# Mutating a minibinder against a bacterial thioesterase domain-containing protein

The target was a bacterial thioesterase domain-containing protein.

Target sequence: MPEPLAGAREMWAADAASAGLGMRVEDLGEGRAVVSMVVRDDMVNGHDLCHGGLIASLADSAFALACNSHGPVTVAAGFSIDFLEPARLGQVLRAEAREVSLRGRSGVYDVTVRADDPAVGEVIAVFRGRSRSLGRPVGSGDGAG

Starting binder sequence: MIKYKVTAIVYNKKKKRGKPVAKYFNLTFEEALEIIKKHVEDGFVTEEEIKESIEQAAKLPGSVILLVGSDSSARRYVFIQRLN

All structures and binding outcomes described here were predicted by computer, and none was measured.

## Round 1: F79Y

F79Y, in the binder's fourth strand, was predicted to bind worse than the starting design, which served as the first baseline. Tyrosine keeps the aromatic ring and adds a hydroxyl, a group that is costly to bury without a hydrogen-bond partner. Neither design could be placed reliably on the target, however, so no contact could explain the result. The mutation was dropped.

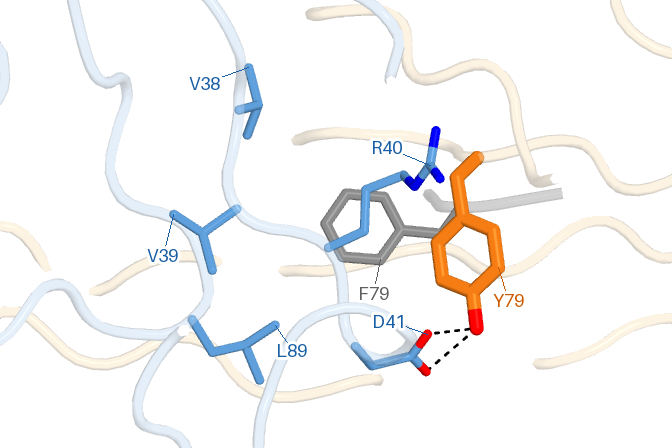
Binder mutation F79Y, with the old side chain in gray, the new one in orange, and target residues V38, V39, R40, D41 and L89 in blue. Each close-up shows one of several predicted models, with close polar atoms joined by dashes; only those that persist from model to model count as bonds in the text.

## Round 2: R75F

The calculation disfavored R75F, also in the binder's fourth strand. A flexible, positively charged side chain gave way to a hydrophobic ring that cannot form salt bridges. With the binding mode uncertain before and after, it was unclear whether the charge mattered, and R75 stayed.

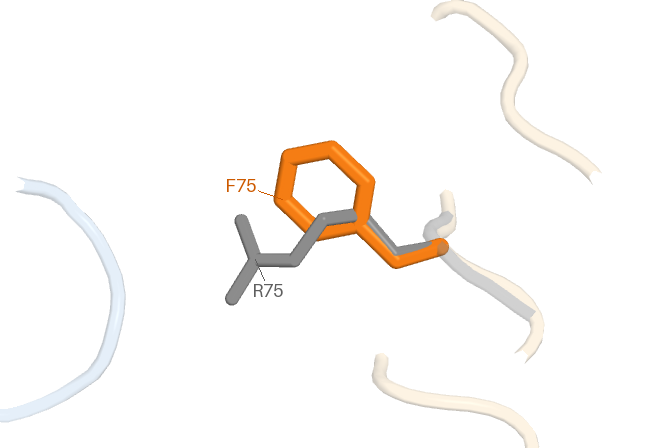
Binder mutation R75F, with no target residue near enough to be drawn.

## Round 3: I9H+S63Y

Predicted affinity was lower with I9H+S63Y than with the baseline. The pair put a polar ring into the binder's first strand and replaced a small loop serine with a bulky aromatic residue. No trustworthy contacts were available to show which change was responsible, and both were discarded.

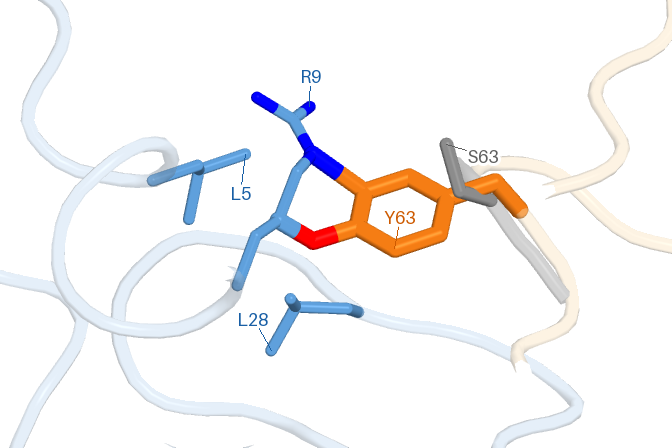
Binder mutation S63Y near target residues L5, R9 and L28, with the old binder superimposed on the new pose.

## Round 4: K23R+L83E

K23R+L83E was predicted to be harmless, leaving binding about level with the baseline. K23R preserved a positive charge in the binder's second strand, while L83E made a loop residue near its C-terminus acidic. The binder still had no well-defined position on the target, and the pair was not carried forward.

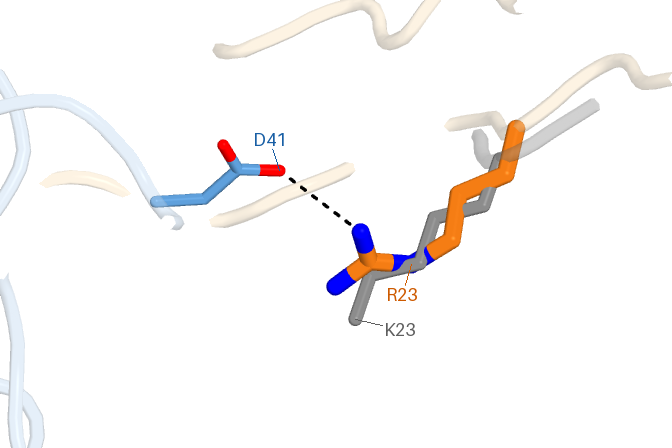
Binder mutation K23R, shown with target residue D41.

## Round 5: G18F

G18F, in the binder's second strand, was predicted to diminish binding. Glycine fits tight spaces and allows backbone angles that phenylalanine does not, so crowding or strain was conceivable. The modelled complexes were too uncertain to support either idea, and the baseline kept G18.

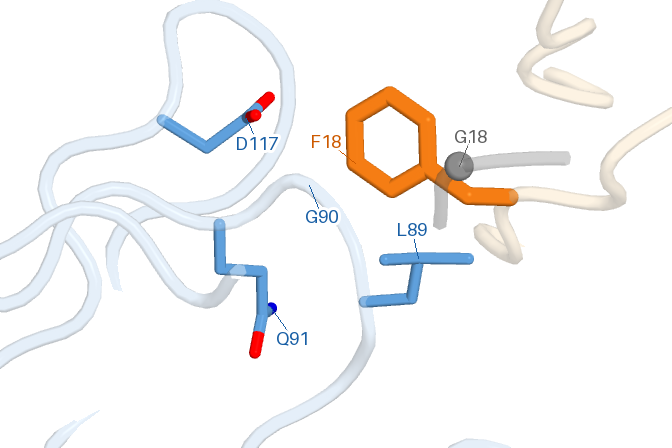
Binder mutation G18F, shown with target residues L89, G90, Q91 and D117.

## Round 6: G18M+S63W

The combination G18M+S63W was predicted to be harmful and was set aside. Both mutations enlarged small binder residues, adding a flexible hydrophobic chain to the second strand and a large indole to a loop. This echoed the earlier bulky substitutions at these positions, although no dependable interface emerged to separate their effects.

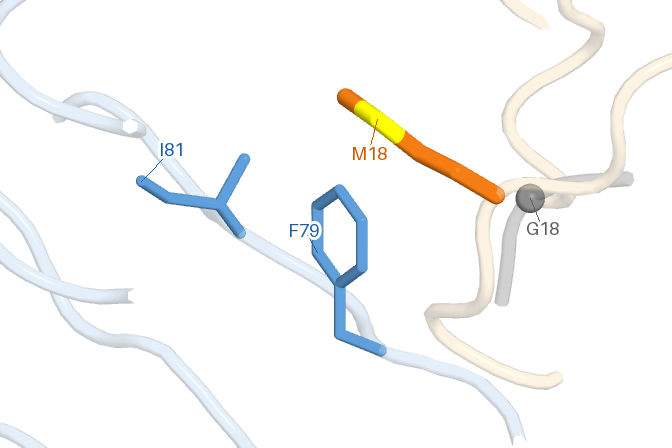
Binder mutation G18M near target residues F79 and I81, with the old binder overlaid on the new pose.

## Round 7: R75K

With R75K, the binder was predicted to bind worse than the baseline. Lysine retains the positive charge but lacks arginine's flat guanidinium group, which can donate several hydrogen bonds. Charge alone therefore seemed insufficient here, though the docking remained unresolved, and arginine was retained.

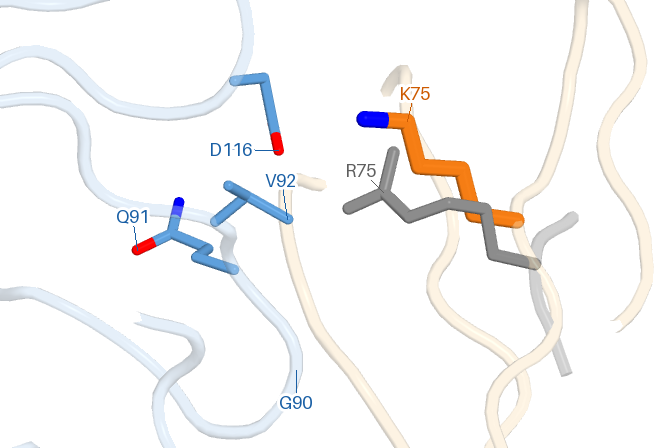
Binder mutation R75K, shown with target residues G90, Q91, V92 and D116.

## Round 8: P61T

P61T was disfavored by the calculation and left behind. Proline restricts the backbone, so threonine may have loosened this binder loop. That reading came from general chemistry alone, because neither version settled convincingly on the target.

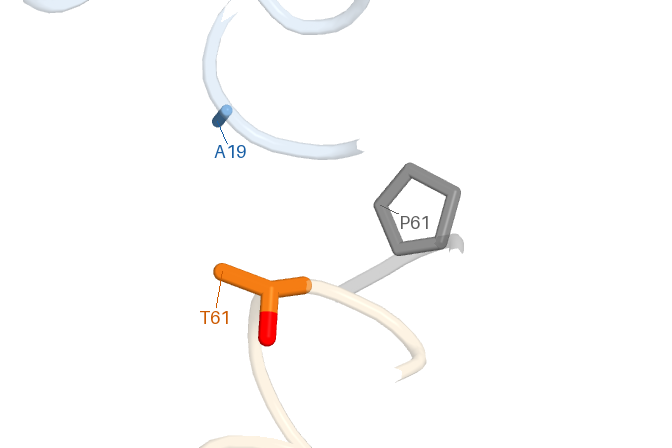
Binder mutation P61T near target residue A19, with the old binder superimposed on the new pose.

## Round 9: Q81D

Q81D lowered the predicted affinity relative to the baseline. It shortened a side chain in the binder's fourth strand and turned a neutral amide into a negative carboxylate. Without a credible arrangement of the two proteins, the cause remained open, and Q81 was kept.

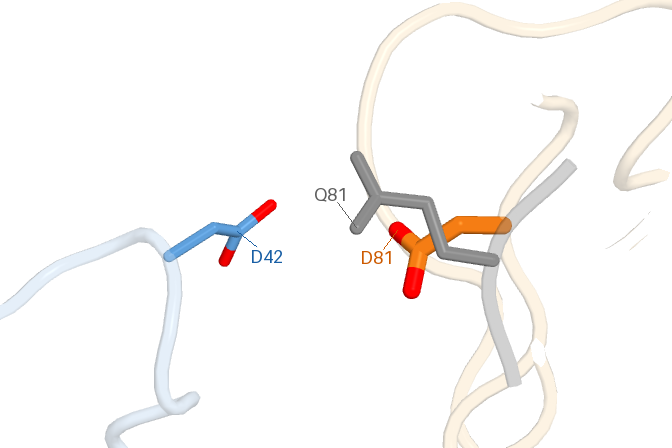
Binder mutation Q81D, shown with target residue D42.

## Round 10: R17K+R75Q

Together, R17K+R75Q were predicted to diminish binding, and neither was adopted. The binder kept its charge at position 17 but lost it at position 75. The result fitted a preference for R75, although the paired mutation and the undefined interface prevented a firm assignment.

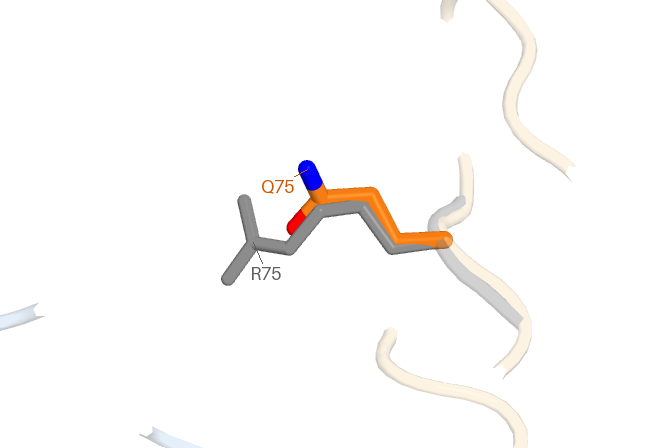
Binder mutation R75Q, with no target residue close enough to appear.

## Round 11: P20I+R75N

The calculation disfavored P20I+R75N, so the starting design remained the baseline. A branched hydrophobic residue replaced a proline in the binder's second strand, and a short amide replaced R75. There were again no reliable contacts to interpret, and since other replacements of R75 had also fared worse, the round said little about P20I itself.

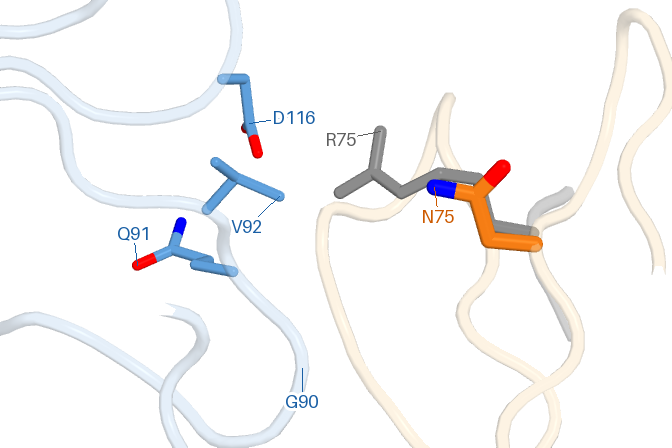
Binder mutation R75N, shown with target residues G90, Q91, V92 and D116.

## Round 12: I9V+P20R

I9V+P20R was predicted to bind far better, and it became the new baseline. Where the starting design had no clear placement, this variant docked in a well-defined way. Binder V9, in the first strand, rested against target L89. Binder R20, in the second strand, touched the same leucine and formed a salt bridge with target D48.

Arginine suits a surface where a hydrophobic residue lies near an acid, since its hydrocarbon stem can cover one while its charged tip reaches the other. Removing proline also restored a backbone NH, which may have steadied the strand, and valine kept isoleucine's strand-friendly branching in a smaller volume. Because the mutations arrived together, neither could take the credit alone.

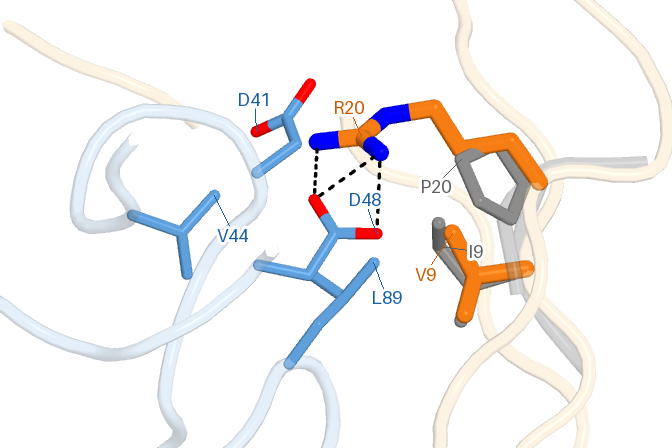
Binder mutations I9V+P20R, shown with target residues D41, V44, D48 and L89.

## Round 13: V64T

Added to that baseline, V64T was predicted to be helpful and was carried forward. The mutation exchanged a methyl group for a hydroxyl in the binder's third strand while preserving the branched shape. Neither residue made a consistent contact with the target, so the contacts did not explain the gain. An indirect effect on the binder's own structure was one possibility.

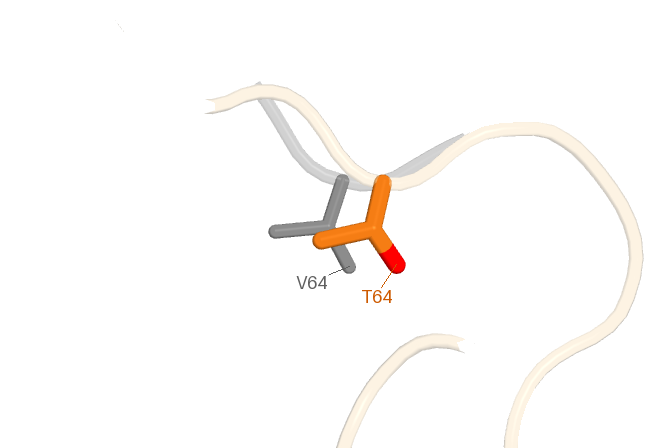
Binder mutation V64T, with no target residue within drawing distance.

## Round 14: Y11N+G18I

Predicted affinity was far lower with Y11N+G18I, and the pair was rejected. In the baseline, binder Y11 extended from the first strand to lie against target G90, Q91 and D116, and it hydrogen-bonded to D116. Binder G18 made a backbone-to-backbone hydrogen bond with target L89. After the mutations, the binder could no longer be placed reliably.

Asparagine probably lacked the reach and broad surface of tyrosine. Isoleucine can make the same backbone bond as glycine in principle, but its bulk may have kept the chains apart. Either change, or both, could have caused the loss.

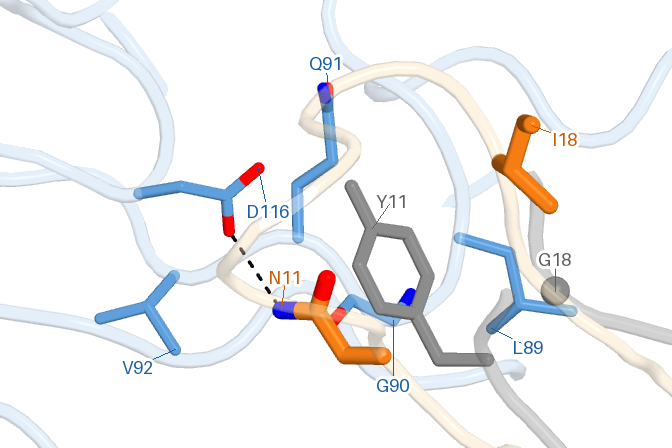
Binder mutations Y11N+G18I, shown with target residues L89, G90, Q91, V92 and D116.

## Round 15: K16L+F79L

K16L+F79L was strongly disfavored by the calculation, and the baseline stood. Beforehand, binder K16 in the second strand had only grazed target R88, Q91 and E122, while binder F79 had pressed against target R40 and D41. The variant had no convincing binding mode.

A flat phenyl ring can cover the hydrocarbon portions of charged residues, and leucine may have been too small to do so here. At position 16, leucine also brought a greasy side chain into polar surroundings. The closer contacts of F79 made it a tempting explanation, but this round did not isolate it.

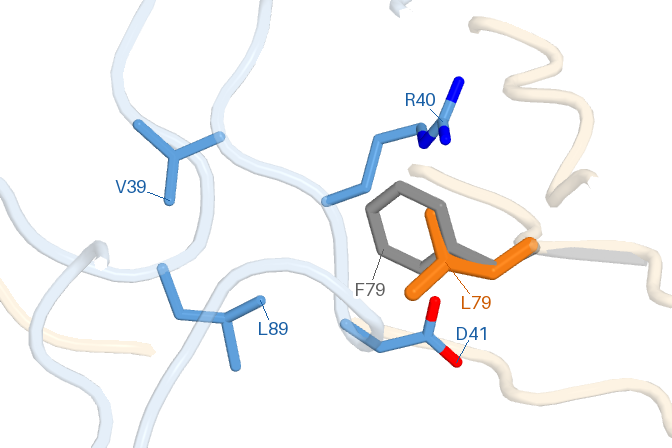
Binder mutation F79L, shown with target residues V39, R40, D41 and L89.

## Round 16: Y77F

Y77F, in the binder's fourth strand, was predicted to be harmful. Y77 had packed against target V38 and G90 and hydrogen-bonded to the backbone of G90. Phenylalanine preserved the packing but lost the hydrogen bond. Since the side chains differ only by a hydroxyl, the comparison suggested that this bond contributed to predicted binding, and tyrosine stayed.

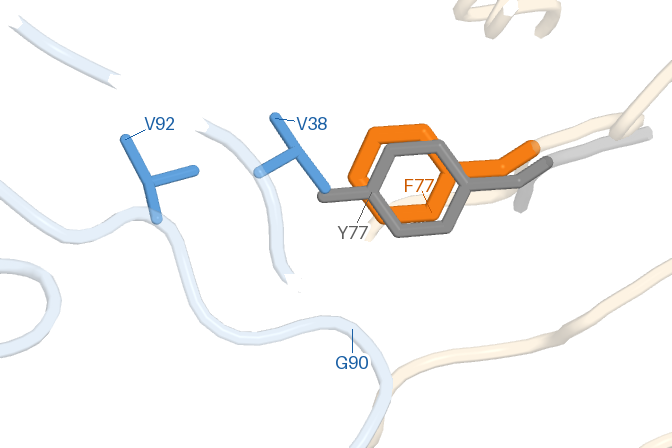
Binder mutation Y77F, shown with target residues V38, G90 and V92.

## Round 17: I65T

I65T was predicted to boost binding and joined the baseline. In the binder's third strand, I65 had touched target V38 and R40, whereas the smaller T65 touched only V38. Elsewhere, binder F79 gained packing against target V38, binder K16 formed a salt bridge with target E122, and binder R17 stopped packing against target R88.

Trimming the side chain may have let the binder settle differently, with its F79 ring closer to the target's valine. The mutated residue itself lost a contact, so the benefit plausibly lay in these wider adjustments.

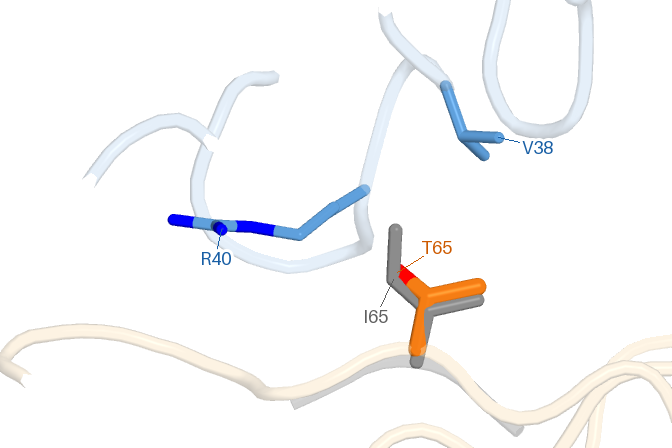
Binder mutation I65T, shown with target residues V38 and R40.

## Round 18: Y11K

With Y11K, the binder was predicted to bind far worse, and the mutation was not kept. K11 still lay against target G90 and Q91, but it lost the packing and hydrogen bond that Y11 had made with target D116. Despite their opposite charges, the lysine formed no salt bridge with that aspartate.

Other changes looked attractive. Binder K16 gained a backbone hydrogen bond to target Q91, and binder R17 left the like-charged target R88 to pack against target D48 and form a salt bridge with it. These apparently could not make up for losing tyrosine's fit against D116.

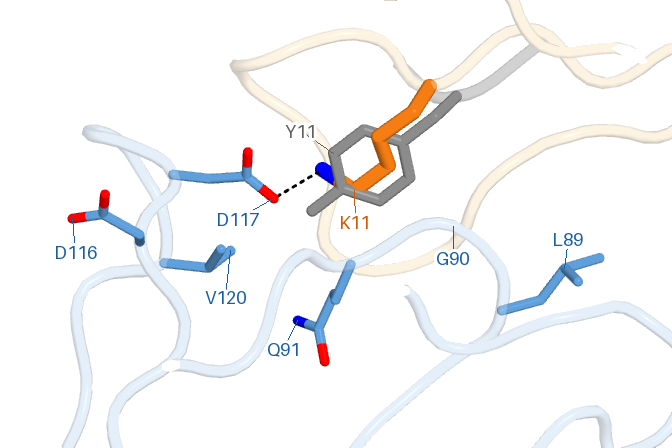
Binder mutation Y11K, shown with target residues L89, G90, Q91, D116, D117 and V120.

## The design with I9V+P20R+V64T+I65T

The best design overall came from round 17. It carried I9V+P20R+V64T+I65T and was predicted to bind far better than the start, with a confidently modelled interface.

Final binder sequence: MIKYKVTAVVYNKKKKRGKRVAKYFNLTFEEALEIIKKHVEDGFVTEEEIKESIEQAAKLPGSTTLLVGSDSSARRYVFIQRLN

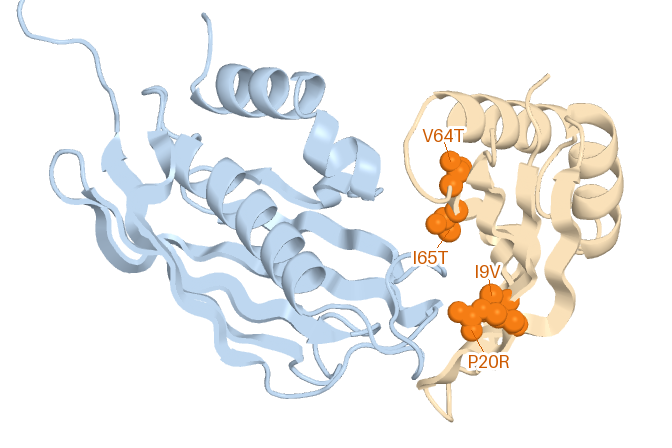
The whole final complex, with the target in pale blue, the binder in pale orange, and the side chains that differ from the start as orange spheres.

## What this target wants from a binder

The predictions favored a binder whose strands covered target L89, G90 and V38 while meeting the surrounding acidic residues with polar groups. Around target L89, they favored a compact hydrophobic V9 together with R20, which also reached target D48. Binder G18 supplied a backbone hydrogen bond there, and every variant that enlarged it was disfavored.

Aromatic binder residues carried much of the modelled interface. Tyrosine was preferred at positions 11 and 77, where it combined packing with hydrogen bonding to target D116 and the target G90 backbone, respectively. Binder F79 covered target V38, R40 and D41. Threonine was favored over isoleucine at binder position 65, and over valine at position 64 for reasons the contacts did not reveal.

Among the polar contacts, binder R75 formed a salt bridge with target D116 and hydrogen-bonded to the target G90 backbone. That double role might explain the preference for arginine, although its replacements were all tried before the binding mode was defined. Binder K16 paired with target E122, binder T7 bonded to target D41, and binder S63 engaged the target loop from R40 to D42, though none was mutated alone.

The predictions argued against adding bulk at binder G18, replacing R75 even with lysine, removing the Y77 hydroxyl, or trading Y11 for a simple positive charge. More tentatively, they disfavored large aromatics at position 63 and tyrosine or leucine at position 79.